# Side-chain changes at a nanobody interface with a protein adenylyltransferase

Target, a protein adenylyltransferase or one domain of it: MSTKESIIDKLRGELPYLKQKFKIKKIGLFGSYIRGEQRDESDVDIFMEFEKPIGLEFMDLIDYLENLLEKKVDILTPEGINSIRIEQIARNIERSIVYV

Starting nanobody (VHH): EVQLVESGGGVVQPGRSLRLSCAASGFAISNYHMHWVRQAPGKGLEWIGNISRRGYLLYNPSLKSLVTISRDDSTNTLYLQMNSLRAEDTAIYYCARVGYSGGDDDDDDGNYWGKGTLVTVSS

Co-folded model of the target and the binder:
Amino acid sequence: MSTKESIIDKLRGELPYLKQKFKIKKIGLFGSYIRGEQRDESDVDIFMEFEKPIGLEFMDLIDYLENLLEKKVDILTPEGINSIRIEQIARNIERSIVYV
Amino acid sequence: EVQLVESGGGVVQPGRSLRLSCAASGFAISNYHMHWVRQAPGKGLEWIGNISRRGYLLYNPSLKSLVTISRDDSTNTLYLQMNSLRAEDTAIYYCARVGYSGGDDDDDDGNYWGKGTLVTVSS
Repeated sequence: MSTKESIIDKLRGELPYLKQKFKIKKIGLFGSYIRGEQRDESDVDIFMEFEKPIGLEFMDLIDYLENLLEKKVDILTPEGINSIRIEQIARNIERSIVYV
Repeated sequence: EVQLVESGGGVVQPGRSLRLSCAASGFAISNYHMHWVRQAPGKGLEWIGNISRRGYLLYNPSLKSLVTISRDDSTNTLYLQMNSLRAEDTAIYYCARVGYSGGDDDDDDGNYWGKGTLVTVSS
């Protein structure tokens, strides 16, 4: 069972590469891993903000992160938060982010 | 067998709207990141946007005012709504599945693409 700490350690170890390759400004965790409610099948919920508009490299980023973490990941951005229909859910996510 | 089939393309006049479909089989689309990508004649691939497993949307900023991605989990179908079409939106439109890699990202493995559907915006 992966823990919040093990996920953060893996991301932190790769942080210079991730920032350089994918122009990531901020990266954090939220969801079940932060609450300690994760299961073996749980997605790792990752929040990301980018320095510049992302394109096709987003597909590569997903592959990279899933290989790195050996888990399914779900990536949320500020733009994605704005698309969440229930305002309370969006704000709860924003407050829960643990940055790497 | 994983399969993605795009449909809904055709010839449309500028200013009109068009809805493209991507019917998926062999997997549930809610379990993967689903993308729309297009390729205009003589151009490279242009990423349109993504819907994540949980339904989070991310769009190419240059296109986000023109497009909407959605999916219907009960019919296993991904959609692209395009509004106010322009001649520069003429392209082959592809849907793609991302969300698995076997530990290395072989150039032709891990991602699945449809055959594409042609949209021609012409007077």

The site comprised a helical stretch of the target around F58, M59, I62 and E66, a strand from V73 to L76, and neighbouring residues. In the starting complex, the binder's CDR2 lay along the strand and around D74, while CDR1, CDR3 and several framework residues met the helix. Numbering is sequential along each chain and follows no antibody scheme.

All structures were computed, and each outcome reflects how a prediction model rated the mutant's interface, with nothing measured experimentally. Each mutant was made from, and compared with, the best design up to that point, called the reference.

## The CDR2 and CDR3 loops

The mutant L57I+G102L ranked about the same as the starting design, which remained the reference. Binder L57 had rested against target S83, whereas I57 only grazed target G80. Binder L102 reached target E70 and K71, where glycine had made no lasting contact. The changes may each have been neutral, or may have offset one another.

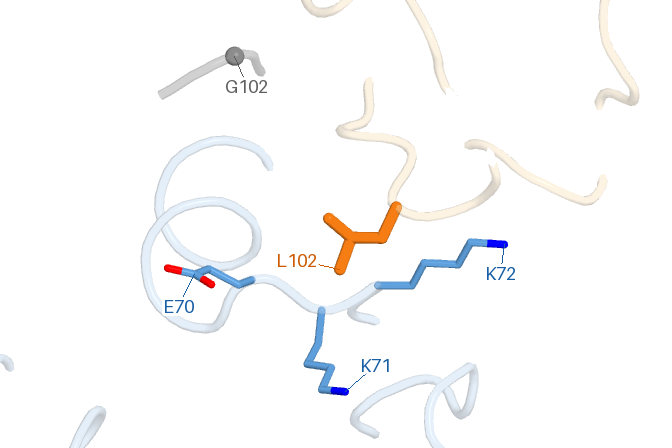
G102L near target E70, K71 and K72, with the old binder laid onto the new pose (old residue gray, new side chain orange, target residues blue). These views use one predicted model apiece and draw its polar contacts as dashes; the description keeps to bonds found in a majority of the models.

S52K+D105H ranked far worse. Binder S52 had formed a hydrogen bond with target D74, while binder D105 had no consistent partner. The mutant could not be placed reliably on the target, so its contacts were unknown. Position 52 was the likelier cause, although this pair alone could not establish that.

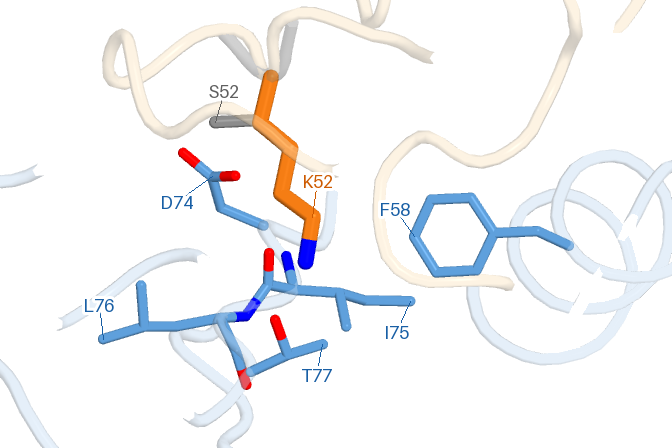
S52K laid onto the earlier design's pose, with target F58 and D74 to T77.

N111R ranked far better and became the reference. Binder N111 had only brushed target D63. The arginine formed salt bridges with target D60 and D63, lay against M59 and hydrogen-bonded to its backbone. Binder L45 also gained contact with target L56. A long, positively charged side chain appeared to suit this acidic part of the helix, reaching carboxylates that asparagine had left largely unused.

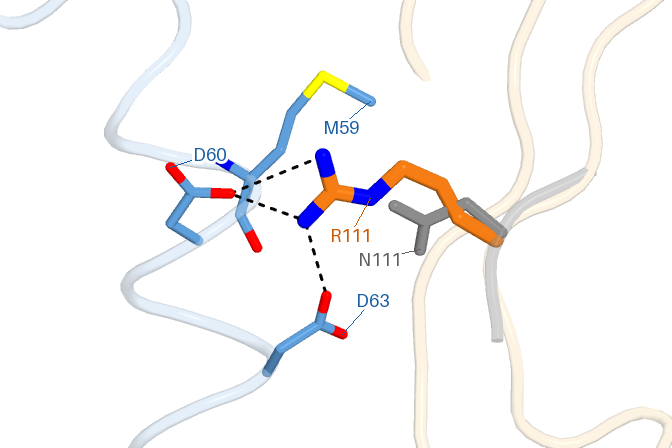
N111R beside target M59, D60 and D63.

L58Y ranked better and was carried forward. Both side chains contacted target F58 and T77, but the tyrosine reached target F50 and gave up leucine's contact with E79. The larger ring probably fitted better against the target's phenylalanines.

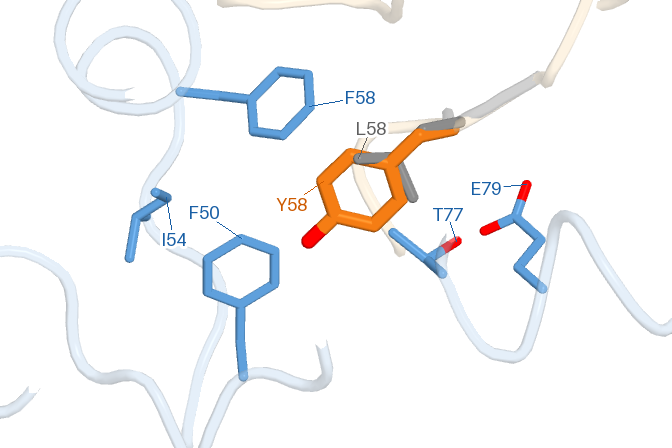
L58Y among target F50, I54, F58, T77 and E79.

## The target helix around I62 and E66

Y100R also ranked better, and this mutant became the reference. Like tyrosine, the arginine lay against target E66 and E70 and hydrogen-bonded to E66 through its own backbone. The unchanged contacts did not explain the gain, though a positive charge near these glutamates may have helped without forming a salt bridge.

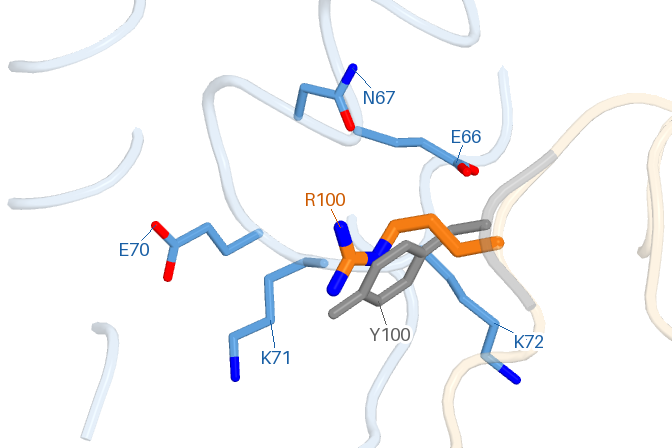
Y100R with target E66, N67, E70, K71 and K72.

With H33K, the design ranked far worse. Lysine preserved histidine's contact with target I62 and its hydrogen bond to the V73 backbone, and added a salt bridge to E66. Binder R53, however, lost its own bonds to target E66 and V73 and paired with target D43 instead, while contacts of binder Y56 and Y58 shifted. The lysine may have competed with R53 for the glutamate, unsettling CDR2.

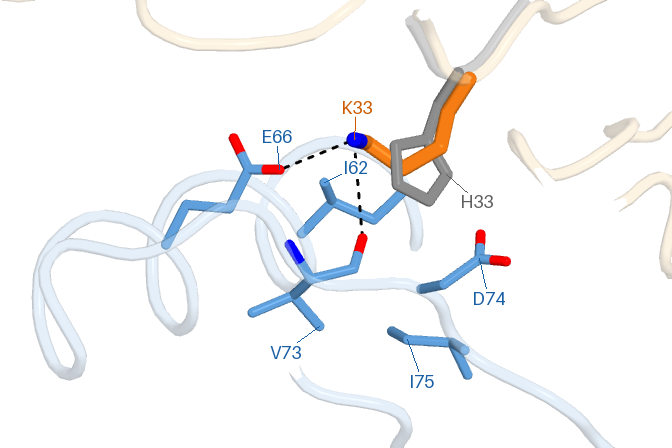
H33K near target I62, E66 and V73 to I75.

V98T left the ranking essentially unchanged and was not kept. Binder V98 had touched target M59 and I62, whereas the similarly sized but more polar threonine touched only M59. The contact from this position to I62 seemed dispensable.

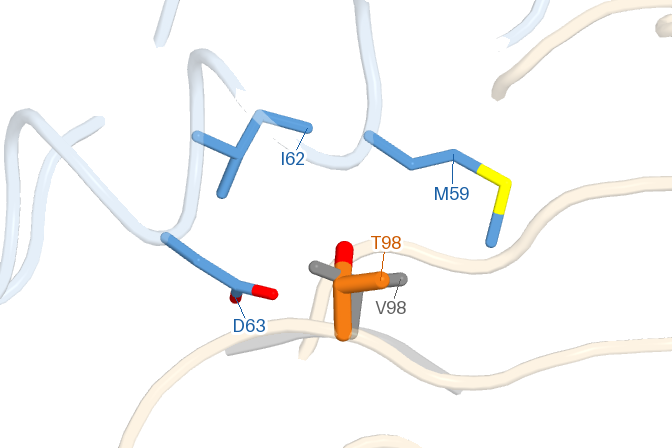
V98T facing target M59, I62 and D63.

## The aromatic patch and the acidic side of the helix

Y58E+R100Y ranked worse than the reference. Binder E58 stayed against target F58 and T77 and gained hydrogen bonds to T77, but no longer reached target F50. Binder Y100 held target E66 without touching E70. Undoing the earlier gain at position 100 probably contributed, so the effect of the glutamate could not be separated out.

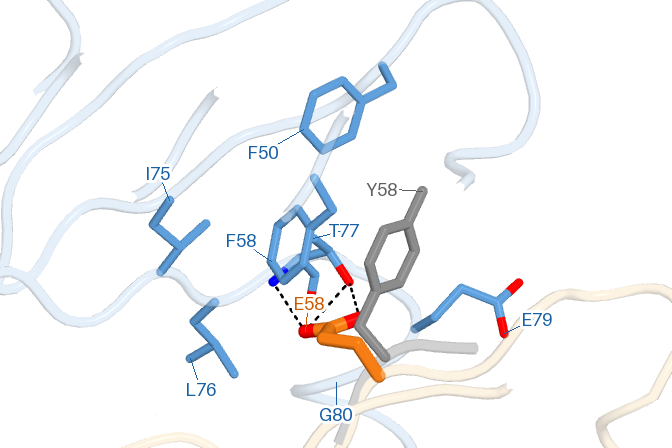
Y58E with target residues including F50, F58, T77 and E79.

R111H ranked on a par with the reference, and arginine was retained. Histidine remained against target M59 and hydrogen-bonded to D63, in place of the salt bridges to D60 and D63. This suggested that covering M59 while making a polar contact to D63 could suffice, even without a full positive charge.

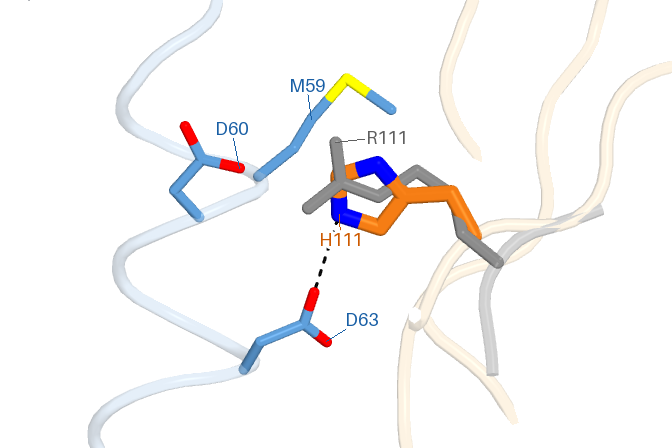
R111H beside target M59, D60 and D63.

## CDR2 and the target strand at D74

On its own, S52K ranked far worse. Serine had hydrogen-bonded to target D74, and with lysine the model again found no dependable arrangement of the complex. This change was thus enough for a large loss without D105H. Although lysine complements aspartate in charge, it was probably too long for the space that serine occupied.

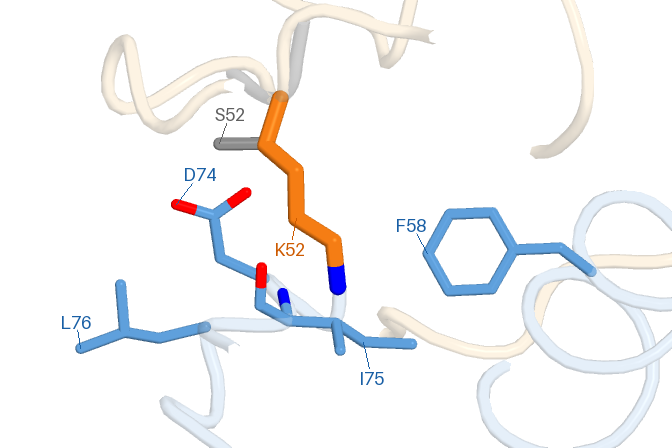
S52K laid onto the earlier design's pose, with target F58 and D74 to L76.

The R53F mutant ranked worse. Binder R53 had formed a salt bridge with target E66 and hydrogen bonds with V73 and D74, despite lying near the like-charged K72. Phenylalanine touched target D43 and K72 to D74 but made none of those bonds, and binder R54 lost its backbone hydrogen bond to D74. New bonds from binder N31 to target K72 and from binder R54 to target D43 apparently did not compensate.

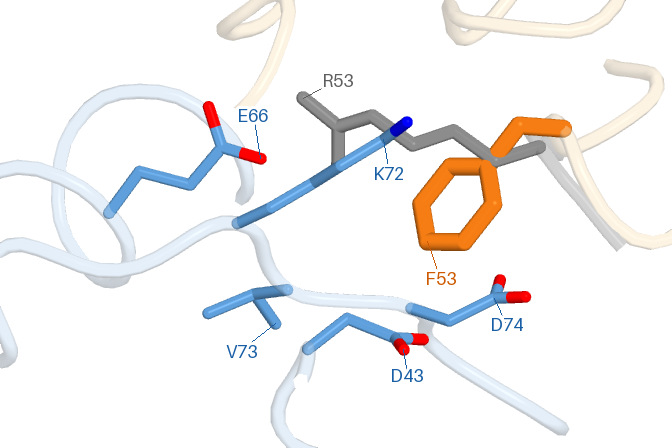
R53F among target D43, E66 and K72 to D74.

S52V+R111T ranked far worse. Binder V52, lacking serine's hydroxyl, lost the bond to target D74 and found no other stable partner. Binder T111 only skimmed target M59, without arginine's salt bridges, and binder R54 lost its backbone bond to target D74. Both the strand and the helix were affected, so the loss could not be assigned to either change.

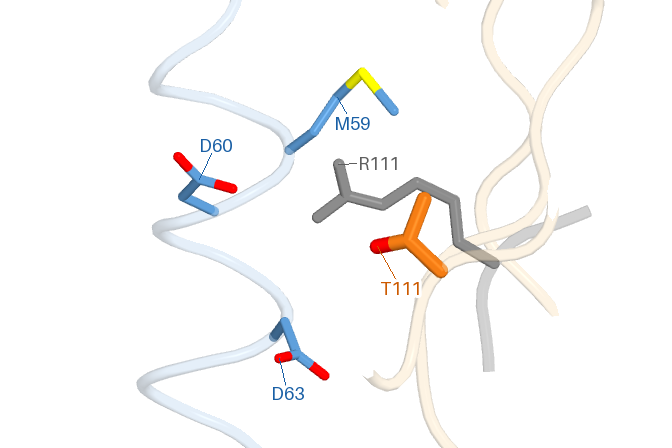
R111T beside target M59, D60 and D63.

## The hydrophobic surface at F58 and M59

H35S made no appreciable difference to the ranking and was not adopted. Binder H35 had contacted target F58 and M59, and the smaller serine kept only M59. The histidine ring seemed to add little, perhaps because other binder residues also covered target F58.

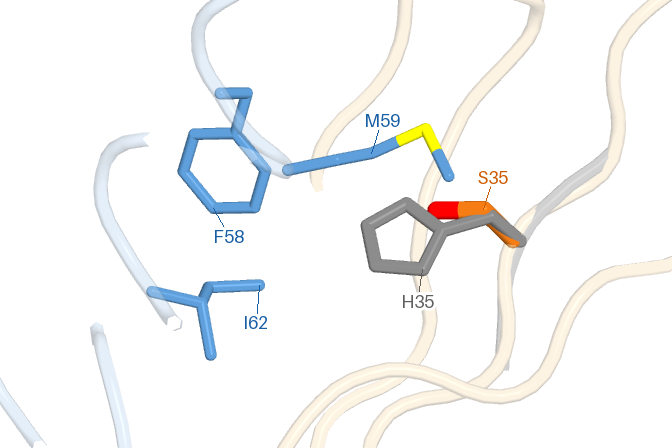
H35S facing target F58, M59 and I62.

Y58I ranked far worse than the reference. Isoleucine still met target F58 and T77 but fell short of F50, and a new contact between binder W47 and target I54 did not rescue it. Leucine and glutamate had also missed F50, which suggested that tyrosine's reach and aromatic shape mattered more than hydrophobicity alone.

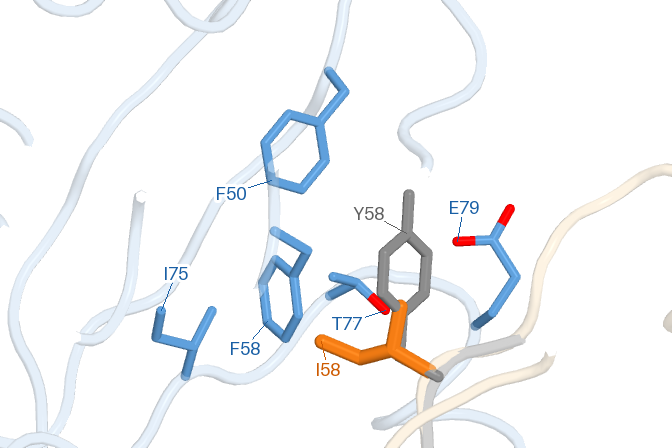
Y58I among target F50, F58, I75, T77 and E79.

H35I ranked level with the reference, which stayed as it was. Isoleucine, like serine, touched target M59 but not F58. Nearby, binder W47 lost contact with both residues, and binder H33 exchanged its hydrogen bond to target V73 for contacts with F58 and D74. The region appeared able to absorb some rearrangement.

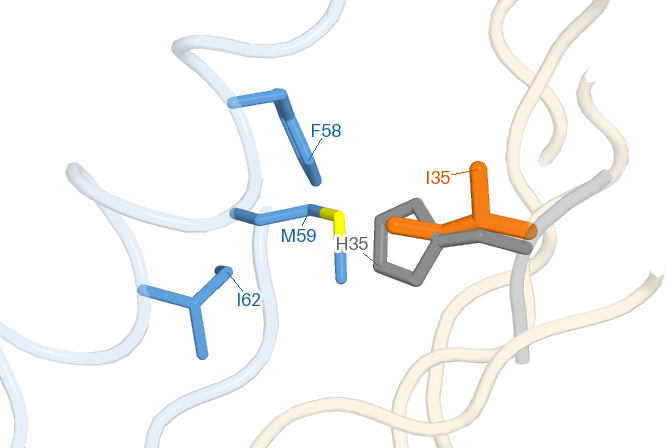
H35I facing target F58, M59 and I62.

## The flanks of the site at F30 and E70

Y56A ranked worse. Binder Y56 had lain across target F30, D74 and L76, whereas alanine made only glancing contact with I75 and L76. Binder H33 also lost its hydrogen bond to the target V73 backbone. Removing the ring probably left a largely hydrophobic patch uncovered.

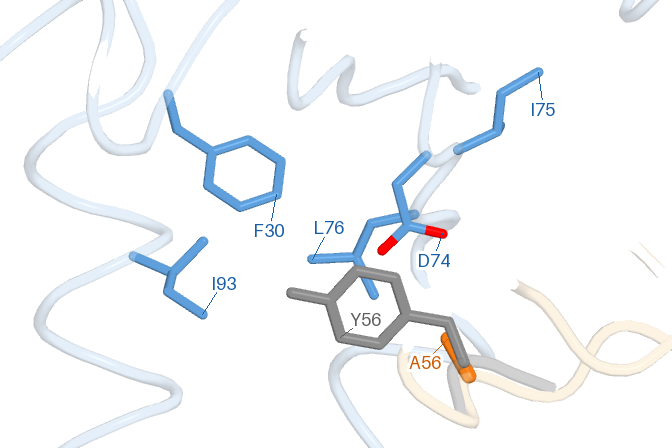
Y56A with target F30, D74 to L76 and I93.

For R100K the ranking was about the same, so arginine stayed. Lysine kept the contact and backbone hydrogen bond with target E66, lost contact with E70 and gained a hydrogen bond to N67. The similar standing of the two basic residues supported charge as the useful property here.

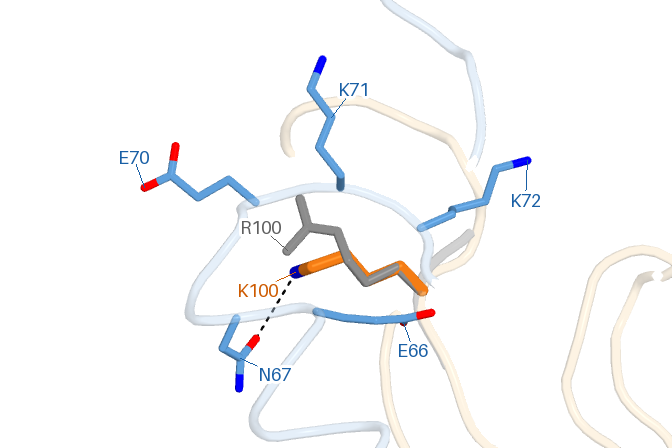
R100K with target E66, N67, E70, K71 and K72.

## The surfaces around I62 and E79

H33F+Y59R ranked better and became the reference. Binder F33 gave up histidine's hydrogen bond but spanned target I62 and V73 to I75. Binder R59 kept tyrosine's contact with target E79 and added a salt bridge and a backbone hydrogen bond to it. Binder H35 and N50 lost contact with target F58, as did binder W47 with target M59. Broader nonpolar contact, the new charge pair, or both could have produced the gain, since neither change was tested alone.

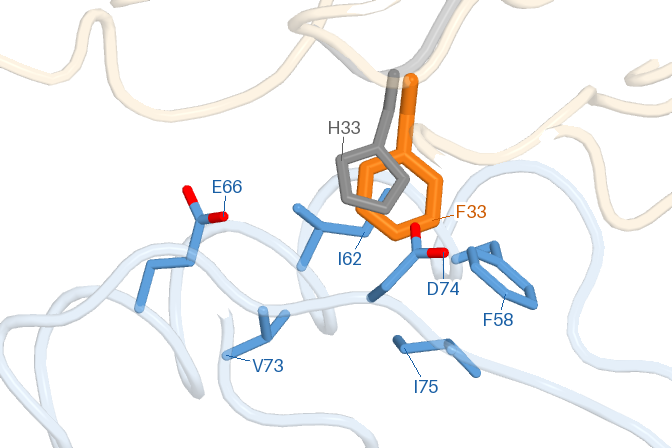
H33F among target F58, I62, E66 and V73 to I75.

V98T, made on this new reference, again ranked about the same and was not retained. As before, threonine kept valine's contact with target M59 and lost that with I62. The tolerance therefore held with either histidine or phenylalanine at binder position 33.

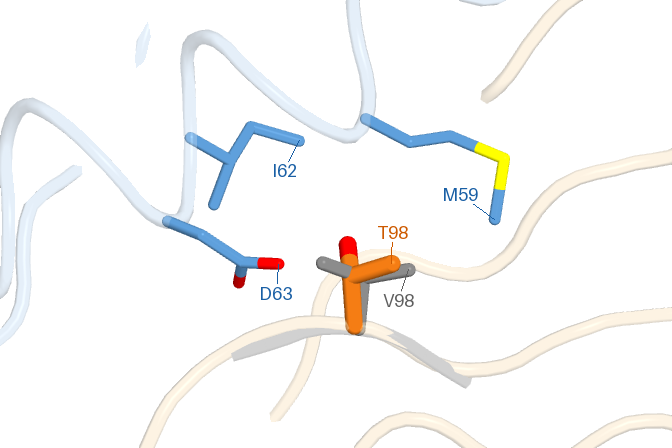
V98T beside target M59, I62 and D63.

## The interface as a whole

The best design overall carried H33F+L58Y+Y59R+Y100R+N111R. It ranked far better than the starting nanobody, and its interface was predicted with confidence.

Final nanobody: EVQLVESGGGVVQPGRSLRLSCAASGFAISNYFMHWVRQAPGKGLEWIGNISRRGYLYRNPSLKSLVTISRDDSTNTLYLQMNSLRAEDTAIYYCARVGRSGGDDDDDDGRYWGKGTLVTVSS

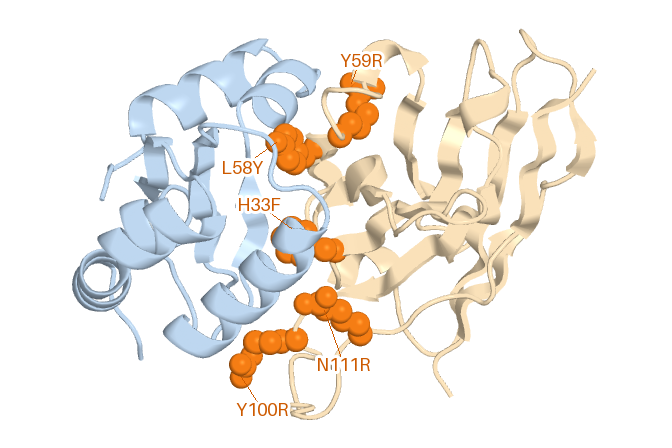
The whole final complex, with the target pale blue, the binder pale orange and side chains that differ from the start as orange spheres.

The predictions favored a binder that laid aromatic rings on the target's hydrophobic surfaces and set basic side chains beside its acidic ones. Along the target strand, the preferred binder residues were a small hydrogen-bonding serine at 52 for target D74, arginine at 53 linking target E66 to the strand, and tyrosine at 56 over target F30 and L76. Tyrosine at 58 was the only residue tried there that reached target F50.

Along the helix, the predictions favored arginine or histidine at binder position 111, against target M59 and D63, and arginine or lysine at 100, near target E66. Binder F33 and R59 were favored as a pair, while positions 35 and 98 tolerated the alternatives tried. Binder R54 and framework residues such as V37, W47 and W113 also lined the interface, but were never changed.

The changes to avoid, as judged by predicted binding, were lysine at binder position 52 or 33, phenylalanine at 53, loss of the ring at 56 or 58, and the combination S52V+R111T. A nearby acidic residue did not by itself justify adding positive charge, which appeared to help only where the side chain had room and left existing bonds intact.